# Mutating a nanobody against acyl carrier protein

Target, an acyl carrier protein from the Terrabacteria group: MFEKVRTMLLEYVDVDPRTITPETEFLKDLKVTSYDILTMVGELEDEFGIHISDDELKDMLTVGDLAKYLSENV

Starting nanobody: QVQLQESGGGLVQAGGSLRLSCAAAGRSVSEFVMGWFRQAPGKEREFVGTMRAKGGRTNYADSVKGRFIISRDNAKNTVYLQMNSLKPEDTAVYYCAARDLSAKRKKEGDYWGQGTQVTVSS

Modelled complex:
Amino acid sequence: MFEKVRTMLLEYVDVDPRTITPETEFLKDLKVTSYDILTMVGELEDEFGIHISDDELKDMLTVGDLAKYLSENV
Amino acid sequence: QVQLQESGGGLVQAGGSLRLSCAAAGRSVSEFVMGWFRQAPGKEREFVGTMRAKGGRTNYADSVKGRFIISRDNAKNTVYLQMNSLKPEDTAVYYCAARDLSAKRKKEGDYWGQGTQVTVSS
């Protein structure tokens, strides 16, 4: 799931893909907005047929957090 | 192409309510991830809330959650921002955005309105 999330993030940011790690923070390290994150999350929900609650989203600070959630729920 | 026009801004007292409209022309609002942003003087533009194209699920910034409500009227091709319990800190120019998910670079598929001023007096 990490590779999936990294590939999607490259549609929103222009960075070297190798700089994105599981410890990378969406807002602090990548300079994406909440609009970007919520857009990407919505696309993932539609693709996998899942629902990610607002409370679950609050806990997803890093790329690794989202990837772990997807691995456990897809 | 889609063109967006915000309206409904004005002067309102703290604790009051105001409804902003974002009228779209060219394409249906239901094709886009719709967003609301605001920019206060001397500050960077900040995210307010969003509504998805599919299903219309909404998400909000913590600062407005529980006070602001995004809705959509497909017949009028318009998205609304209902703002309740307004505070002086909500004073800003409010912008409507539409994100076209078919763009290869997501931010390059964004369309913006010209903004509408909201002023909340104490």
């Amino acid at each position: 799931m990490f590779e999936k999330v990294r590939t999607m993030l490259l549609e929103y940011v222009d960075v070297d893909p190798r700089t994105i790690t599981p410890e990378t923070e969406f807002l602090k390290d990548l300079k994406v907005t909440s609009y970007d994150i919520l857009t990407m999350v919505g696309e993932l929900e539609d693709e996998f047929g899942i629902h990610i609650s607002d409370d679950e989203l609050k806990d997803m600070l890093t790329v690794g957090d989202l990837a772990k959630y997807l691995s456990e729920n897809v | 192409q889609v063109q967006l026009q915000e309206s409904g801004g004005g002067l309102v007292q703290a604790g009051g309510s105001l409804r902003l409209s974002c009228a779209a022309a060219g394409r249906s609002v239901s094709e886009f991830v719709m967003g609301w942003f605001r920019q206060a003087p001397g500050k960077e533009r900040e995210f307010v809330g969003t509504m998805r194209a599919k299903g219309g699920r909404t998400n909000y910034a913590d600062s407005v959650k529980g006070r602001f409500i995004i809705s959509r009227d497909n017949a009028k091709n318009t998205v609304y921002l209902q703002m309740n319990s307004l505070k002086p800190e909500d004073t800003a120019v409010y912008y409507c955005a539409a994100r076209d998910l078919s763009a290869k670079r997501k931010k390059e598929g964004d369309y913006w309105g010209q903004g509408t001023q909201v002023t909340v007096s104490s």

The site is largely helical, with target Y35 and L38 lying among acidic residues such as D36, E45 and D54. The nanobody meets it with its CDR loops and part of its framework. Numbering runs sequentially along each chain.

All structures here are modelled, and every binding verdict is a prediction drawn from them. Each trial is compared with the working design, the best so far.

## Trial 1: G to P at position 35, R to N at position 105

Q: Should I order this variant: is it predicted to bind better or worse?

A: Far worse. Binder P35 in CDR1 presses on target Y35, which glycine only grazed, while N105 in CDR3 loses most of arginine's faint contacts. Binder V33 also loses its backbone hydrogen bond to target Y35. Either mutation could be responsible.

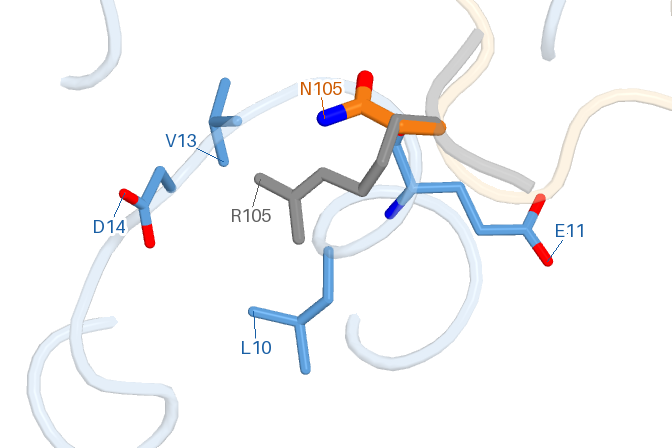
R to N at position 105 near target L10, E11, V13 and D14, with the old side chain gray, the new orange and the target blue. Dashes in these pictures mark polar contacts in a single prediction; the description keeps to bonds found in a majority of the models.

## Trial 2: R to Y at position 57

Q: How would binding shift with this CDR2 mutation?

A: It is predicted to strengthen. Arginine formed salt bridges with target E45 and D54. In a shifted pose, tyrosine lies against target L38, D54, L57 and K58, and a backbone hydrogen bond links it to D54. Covering this partly hydrophobic patch seems to be worth more than the charge pairs. This becomes the working design.

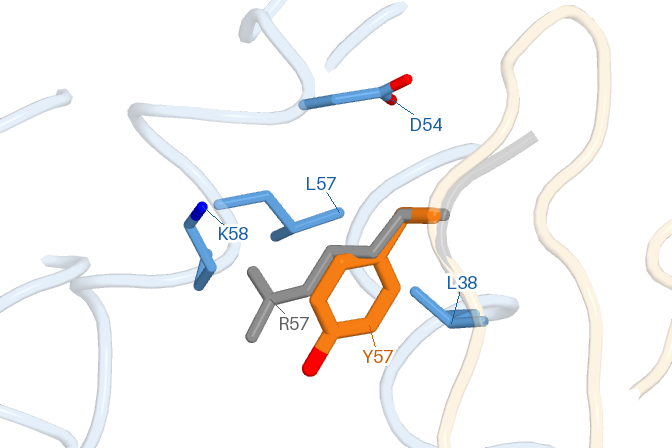
R to Y at position 57, with target L38, D54, L57 and K58.

## Trial 3: Y to H at position 57

Q: Is histidine here harmful or helpful?

A: Very harmful, the prediction says. The pose shifts, and H57 keeps no stable contact with the target. The smaller, more polar ring probably covers the leucines less well.

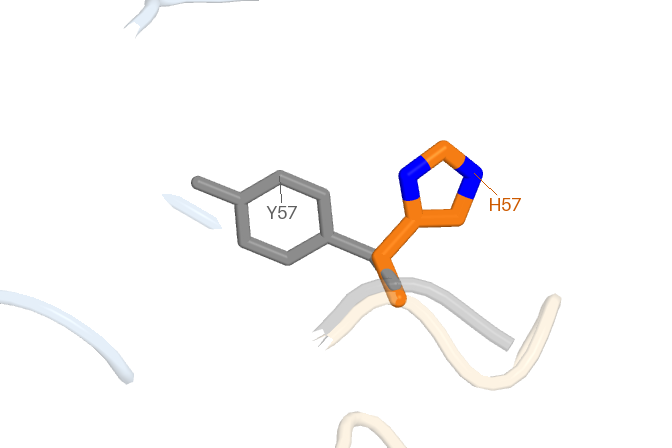
Y to H at position 57, with no target residue near enough to draw.

## Trial 4: K to E at position 106

Q: Is this variant a tighter or a looser binder?

A: Neither; predicted affinity is about the same. Lysine in CDR3 rested against target E11, and glutamate makes no lasting contact, so that touch appears dispensable. The working design keeps K106.

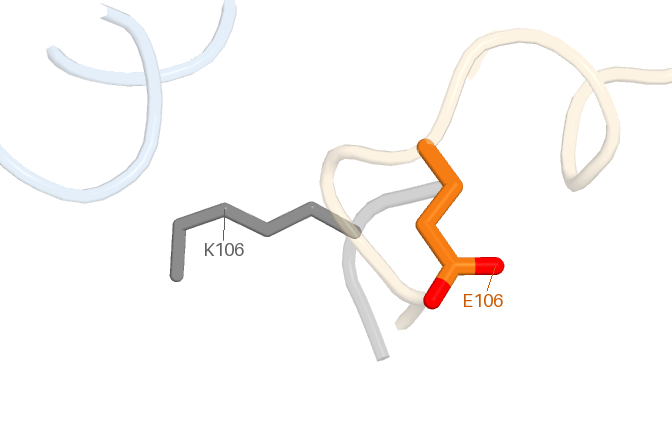
K to E at position 106, with no target residue within drawing range.

## Trial 5: V to F at position 33, A to Y at position 98

Q: Before I order this pair, does it bind better or worse?

A: Far worse, as modelled. Binder F33 in CDR1 adds target T39 to valine's contacts with Y35 and L38, while Y98 in CDR3, like alanine, only brushes target Y35. The pose shifts, and binder F47 leaves target T33 and Y35. Added bulk may be the cause, though neither mutation is isolated.

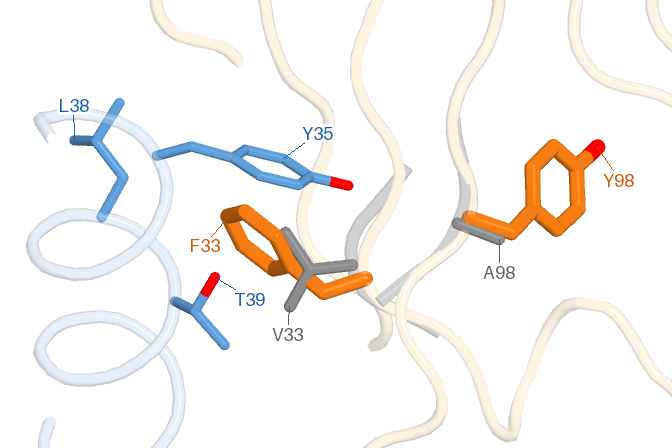
V to F at position 33 and A to Y at position 98, with target Y35, L38 and T39.

## Trial 6: T to S at position 50, L to F at position 101

Q: What would these mutations do to binding?

A: They are expected to strengthen it. In CDR2, threonine sat against target S34, Y35 and L38; serine stays on Y35 and hydrogen-bonds to S34. In CDR3, leucine covered target T39 and G42; phenylalanine also reaches E43 and D46, its flat ring plausibly suiting the open surface at G42. The credit cannot be divided, and both join the working design.

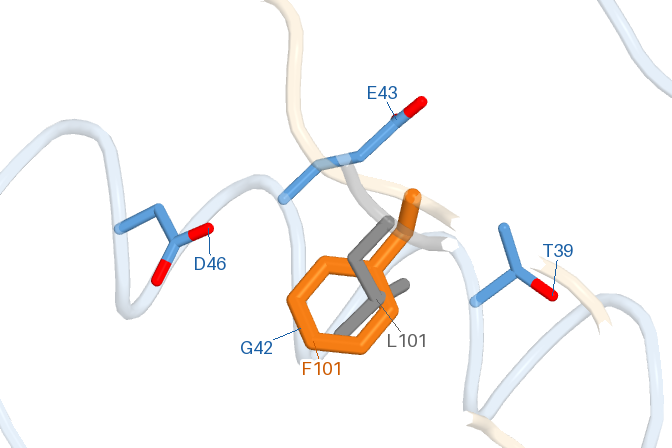
L to F at position 101, with target T39, G42, E43 and D46.

## Trial 7: Y to H at position 57

Q: Does histidine harm or help on this background?

A: It harms predicted binding. H57 retains target L57, K58 and the backbone bond to D54, but loses L38. Binder N59 also loses its hydrogen bond to target S34. Tyrosine's longer reach seems to matter.

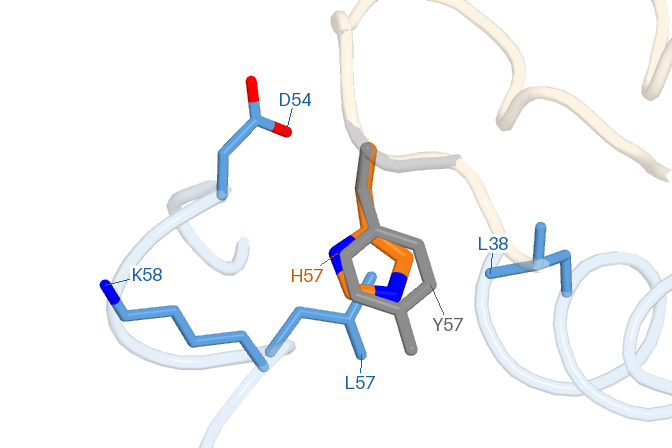
Y to H at position 57, with target L38, D54, L57 and K58.

## Trial 8: Y to R at position 57

Q: Does restoring arginine make a tighter or a looser binder?

A: Much looser, by prediction, with no reliable pose to inspect. Tyrosine's packing site includes target K58, a plausibly poor neighbour for another positive charge.

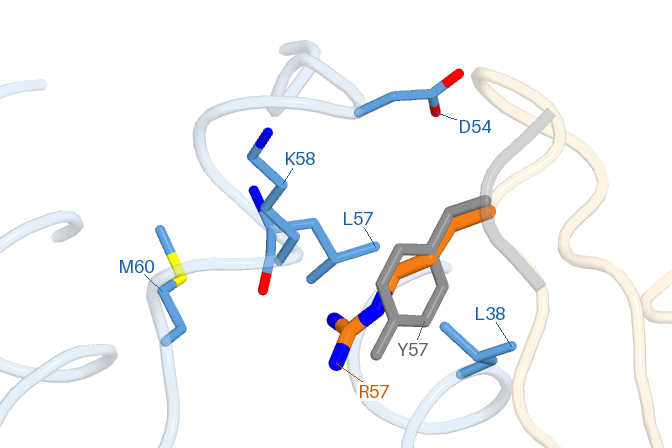
Y to R at position 57, with target L38, D54, L57, K58 and M60.

## Trial 9: G to Y at position 55, Y to F at position 57

Q: If I order this CDR2 variant, should I expect better or worse binding?

A: Expect far worse. Y55 reaches target H51, where glycine only skimmed D54, and F57 keeps tyrosine's contacts. However, binder G56 loses its backbone bond to target D54, and binder F101 leaves target E43 and D46. The lost glycine or the lost hydroxyl could be to blame.

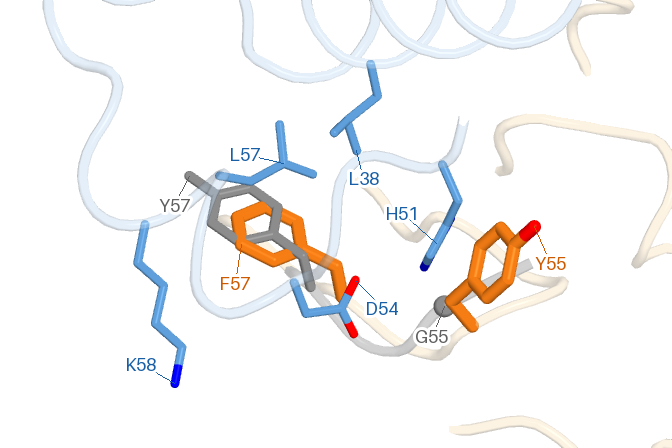
G to Y at position 55 and Y to F at position 57, with target L38, H51, D54, L57 and K58.

## Trial 10: G to R at position 55, K to E at position 106

Q: Which way would binding move with this pair?

A: It is predicted to weaken. R55 gains a salt bridge with target E45 and a hydrogen bond to H51, while E106 loses lysine's glancing contact with target E43. These contacts do not explain the drop. Since E106 was neutral on an earlier background, suspicion falls on replacing the flexible glycine.

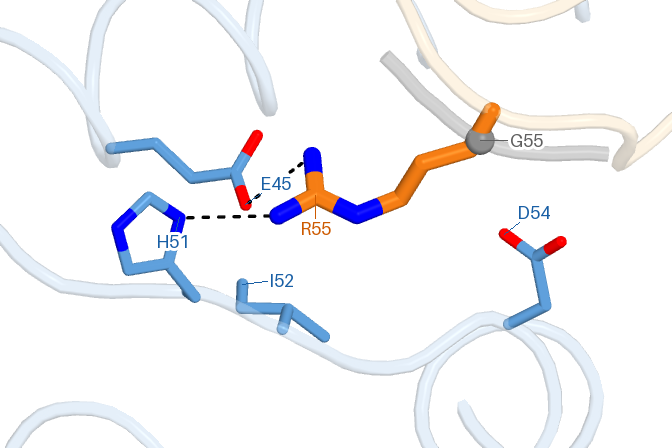
G to R at position 55, with target E45, H51, I52 and D54.

## Trial 11: G to F at position 35

Q: Is this CDR1 mutation harmful or helpful?

A: Severely harmful in the model, which finds no trustworthy pose. Glycine lies just beside target Y35, so a ring here probably takes the space that tyrosine needs.

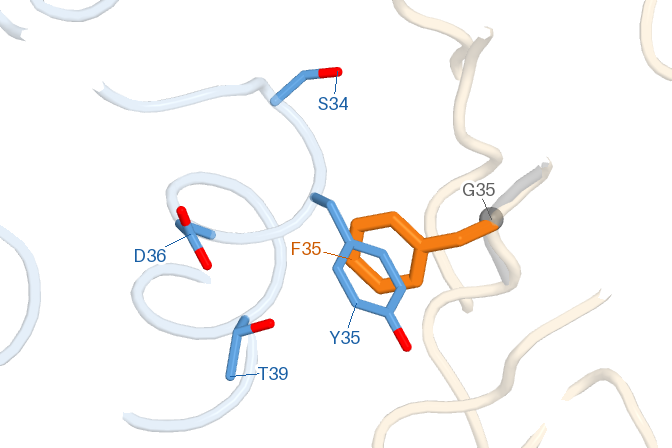
G to F at position 35, with target S34, Y35, D36 and T39.

## Trial 12: G to T at position 35, G to Y at position 56

Q: Is the result tighter or looser?

A: Far looser, computationally. Binder T35 now contacts target Y35, but binder F47 and S50 lose their hold on it. Y56 in CDR2 keeps glycine's backbone bond to target D54. Crowding at position 35 fits the other trials there, though Y56 may contribute.

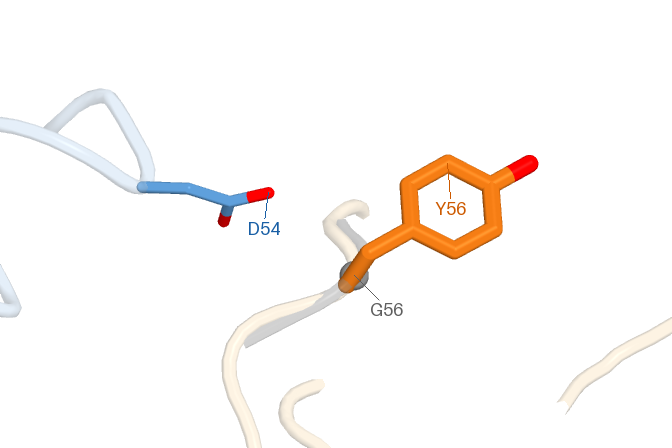
G to Y at position 56, with target D54.

## Trial 13: V to L at position 33, R to I at position 52

Q: I am weighing this order: does binding improve or drop?

A: Predicted binding drops sharply, and no dependable pose emerges. Valine touched target Y35 and L38, while arginine in CDR2 formed salt bridges with target E45 and D54. Isoleucine cannot replace those, though the larger L33 may also hurt.

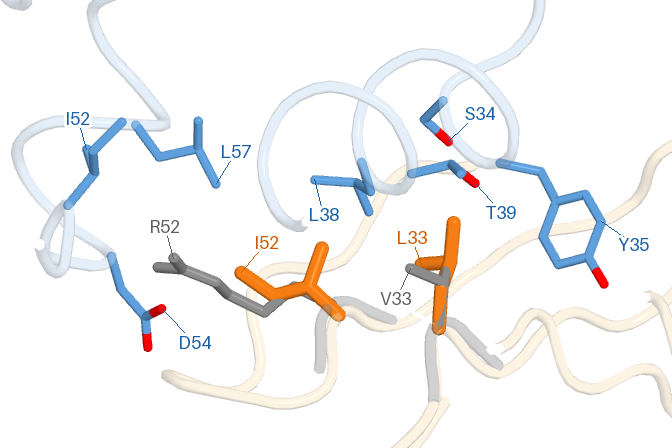
V to L at position 33 and R to I at position 52, with target residues including Y35, L38 and D54.

## Trial 14: D to P at position 110

Q: How would binding respond to proline in CDR3?

A: It would likely weaken, the model suggests. Both residues only graze target Y35, and the contacts offer no explanation. Proline may constrain the loop unfavourably.

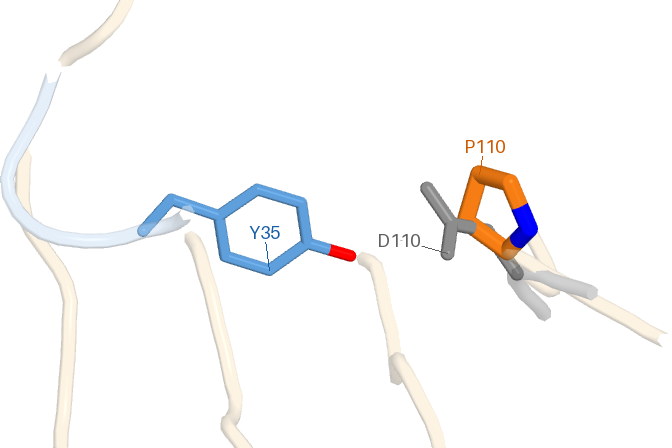
D to P at position 110, with target Y35.

## Trial 15: M to Y at position 34

Q: Does this CDR1 mutation help or harm?

A: It is predicted to harm. Neither residue does more than brush target Y35, but binder F47 loses contact with that tyrosine. This position usually faces the nanobody's core, so the effect may be indirect.

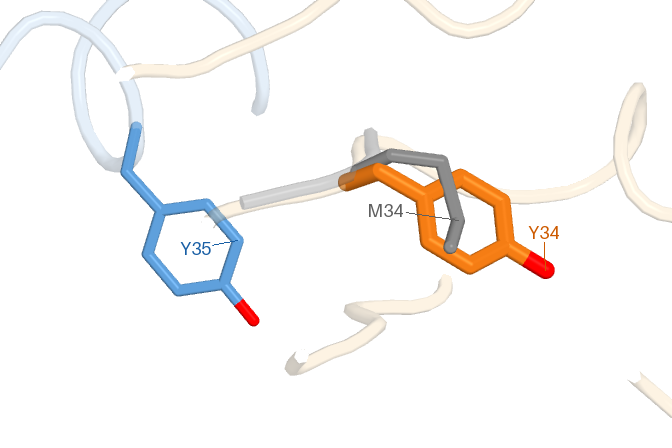
M to Y at position 34, with target Y35.

## Trial 16: R to L at position 52

Q: Does leucine make the binder tighter or looser?

A: Much looser, as computed. Arginine lay along target L38 and L57, paired with E45 and D54, and hydrogen-bonded to the backbone of I52. Leucine keeps only L38. Binder K54 picks up target E45, apparently without compensating. The position seems to need both length and positive charge.

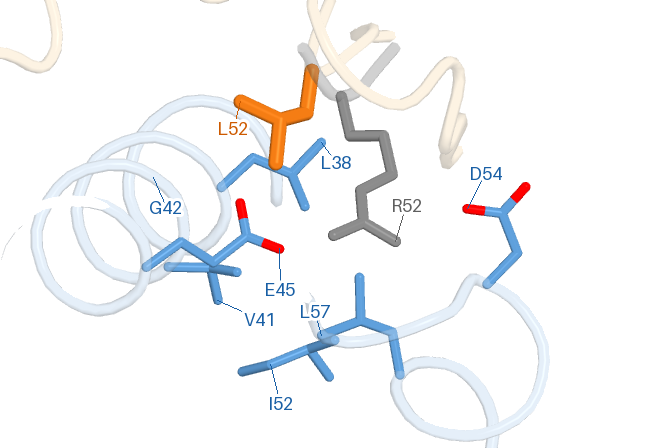
R to L at position 52, with target residues including L38, E45, I52, D54 and L57.

## Trial 17: S to G at position 50, R to E at position 52

Q: Would this variant, if ordered, bind better or worse?

A: Far worse is the prediction, with no settled pose. Glycine removes the hydroxyl that bonded to target S34, and glutamate puts negative charge where arginine met target E45 and D54. Repulsion is plausible, but the mutations are not separated.

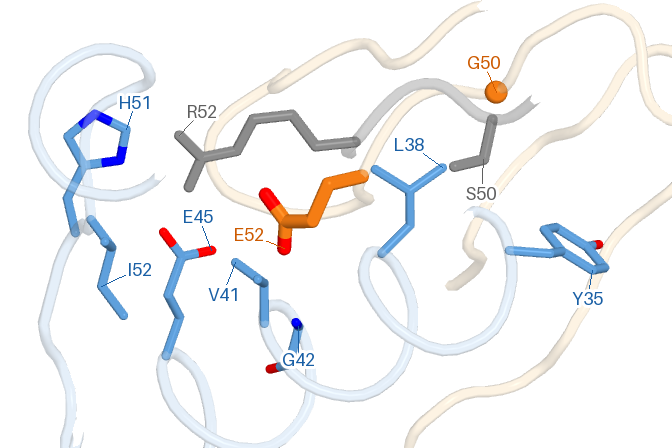
S to G at position 50 and R to E at position 52, with target residues including Y35, L38 and E45.

## The final design

The best design, from trial 6, carries T to S at position 50, R to Y at position 57 and L to F at position 101. It is predicted to bind far better than the start, with a confidently modelled interface.

Final sequence: QVQLQESGGGLVQAGGSLRLSCAAAGRSVSEFVMGWFRQAPGKEREFVGSMRAKGGYTNYADSVKGRFIISRDNAKNTVYLQMNSLKPEDTAVYYCAARDFSAKRKKEGDYWGQGTQVTVSS

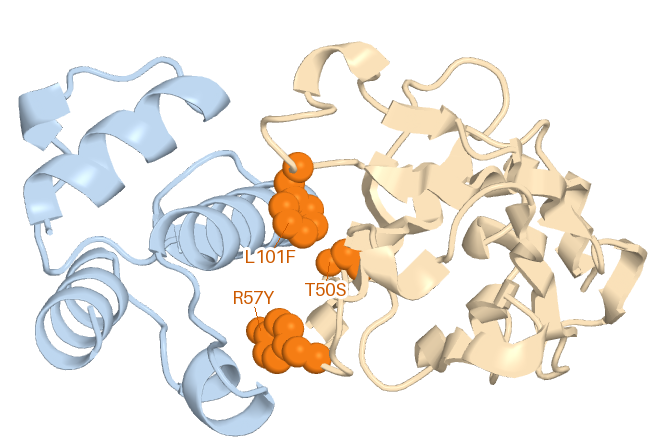
The final complex, with the target pale blue, the binder pale orange and the changed side chains as orange spheres.

## What this target wants

The predictions favor surrounding target Y35 with binder V33, F37, F47, S50 and R99, while G35 leaves it room. R99 also pairs with target D36. They favor a long, positive arginine at binder position 52 for target E45 and D54, and tyrosine at 57 across target L38, L57 and K58. A small hydroxyl at binder position 50 and an aromatic ring at 101 are favored as a pair.

They disfavor bulk at binder positions 34 and 35, proline at 110, histidine or arginine at 57, and any tested replacement of R52. Keeping binder V33, G55 and G56 looks prudent, though each is changed only alongside another mutation.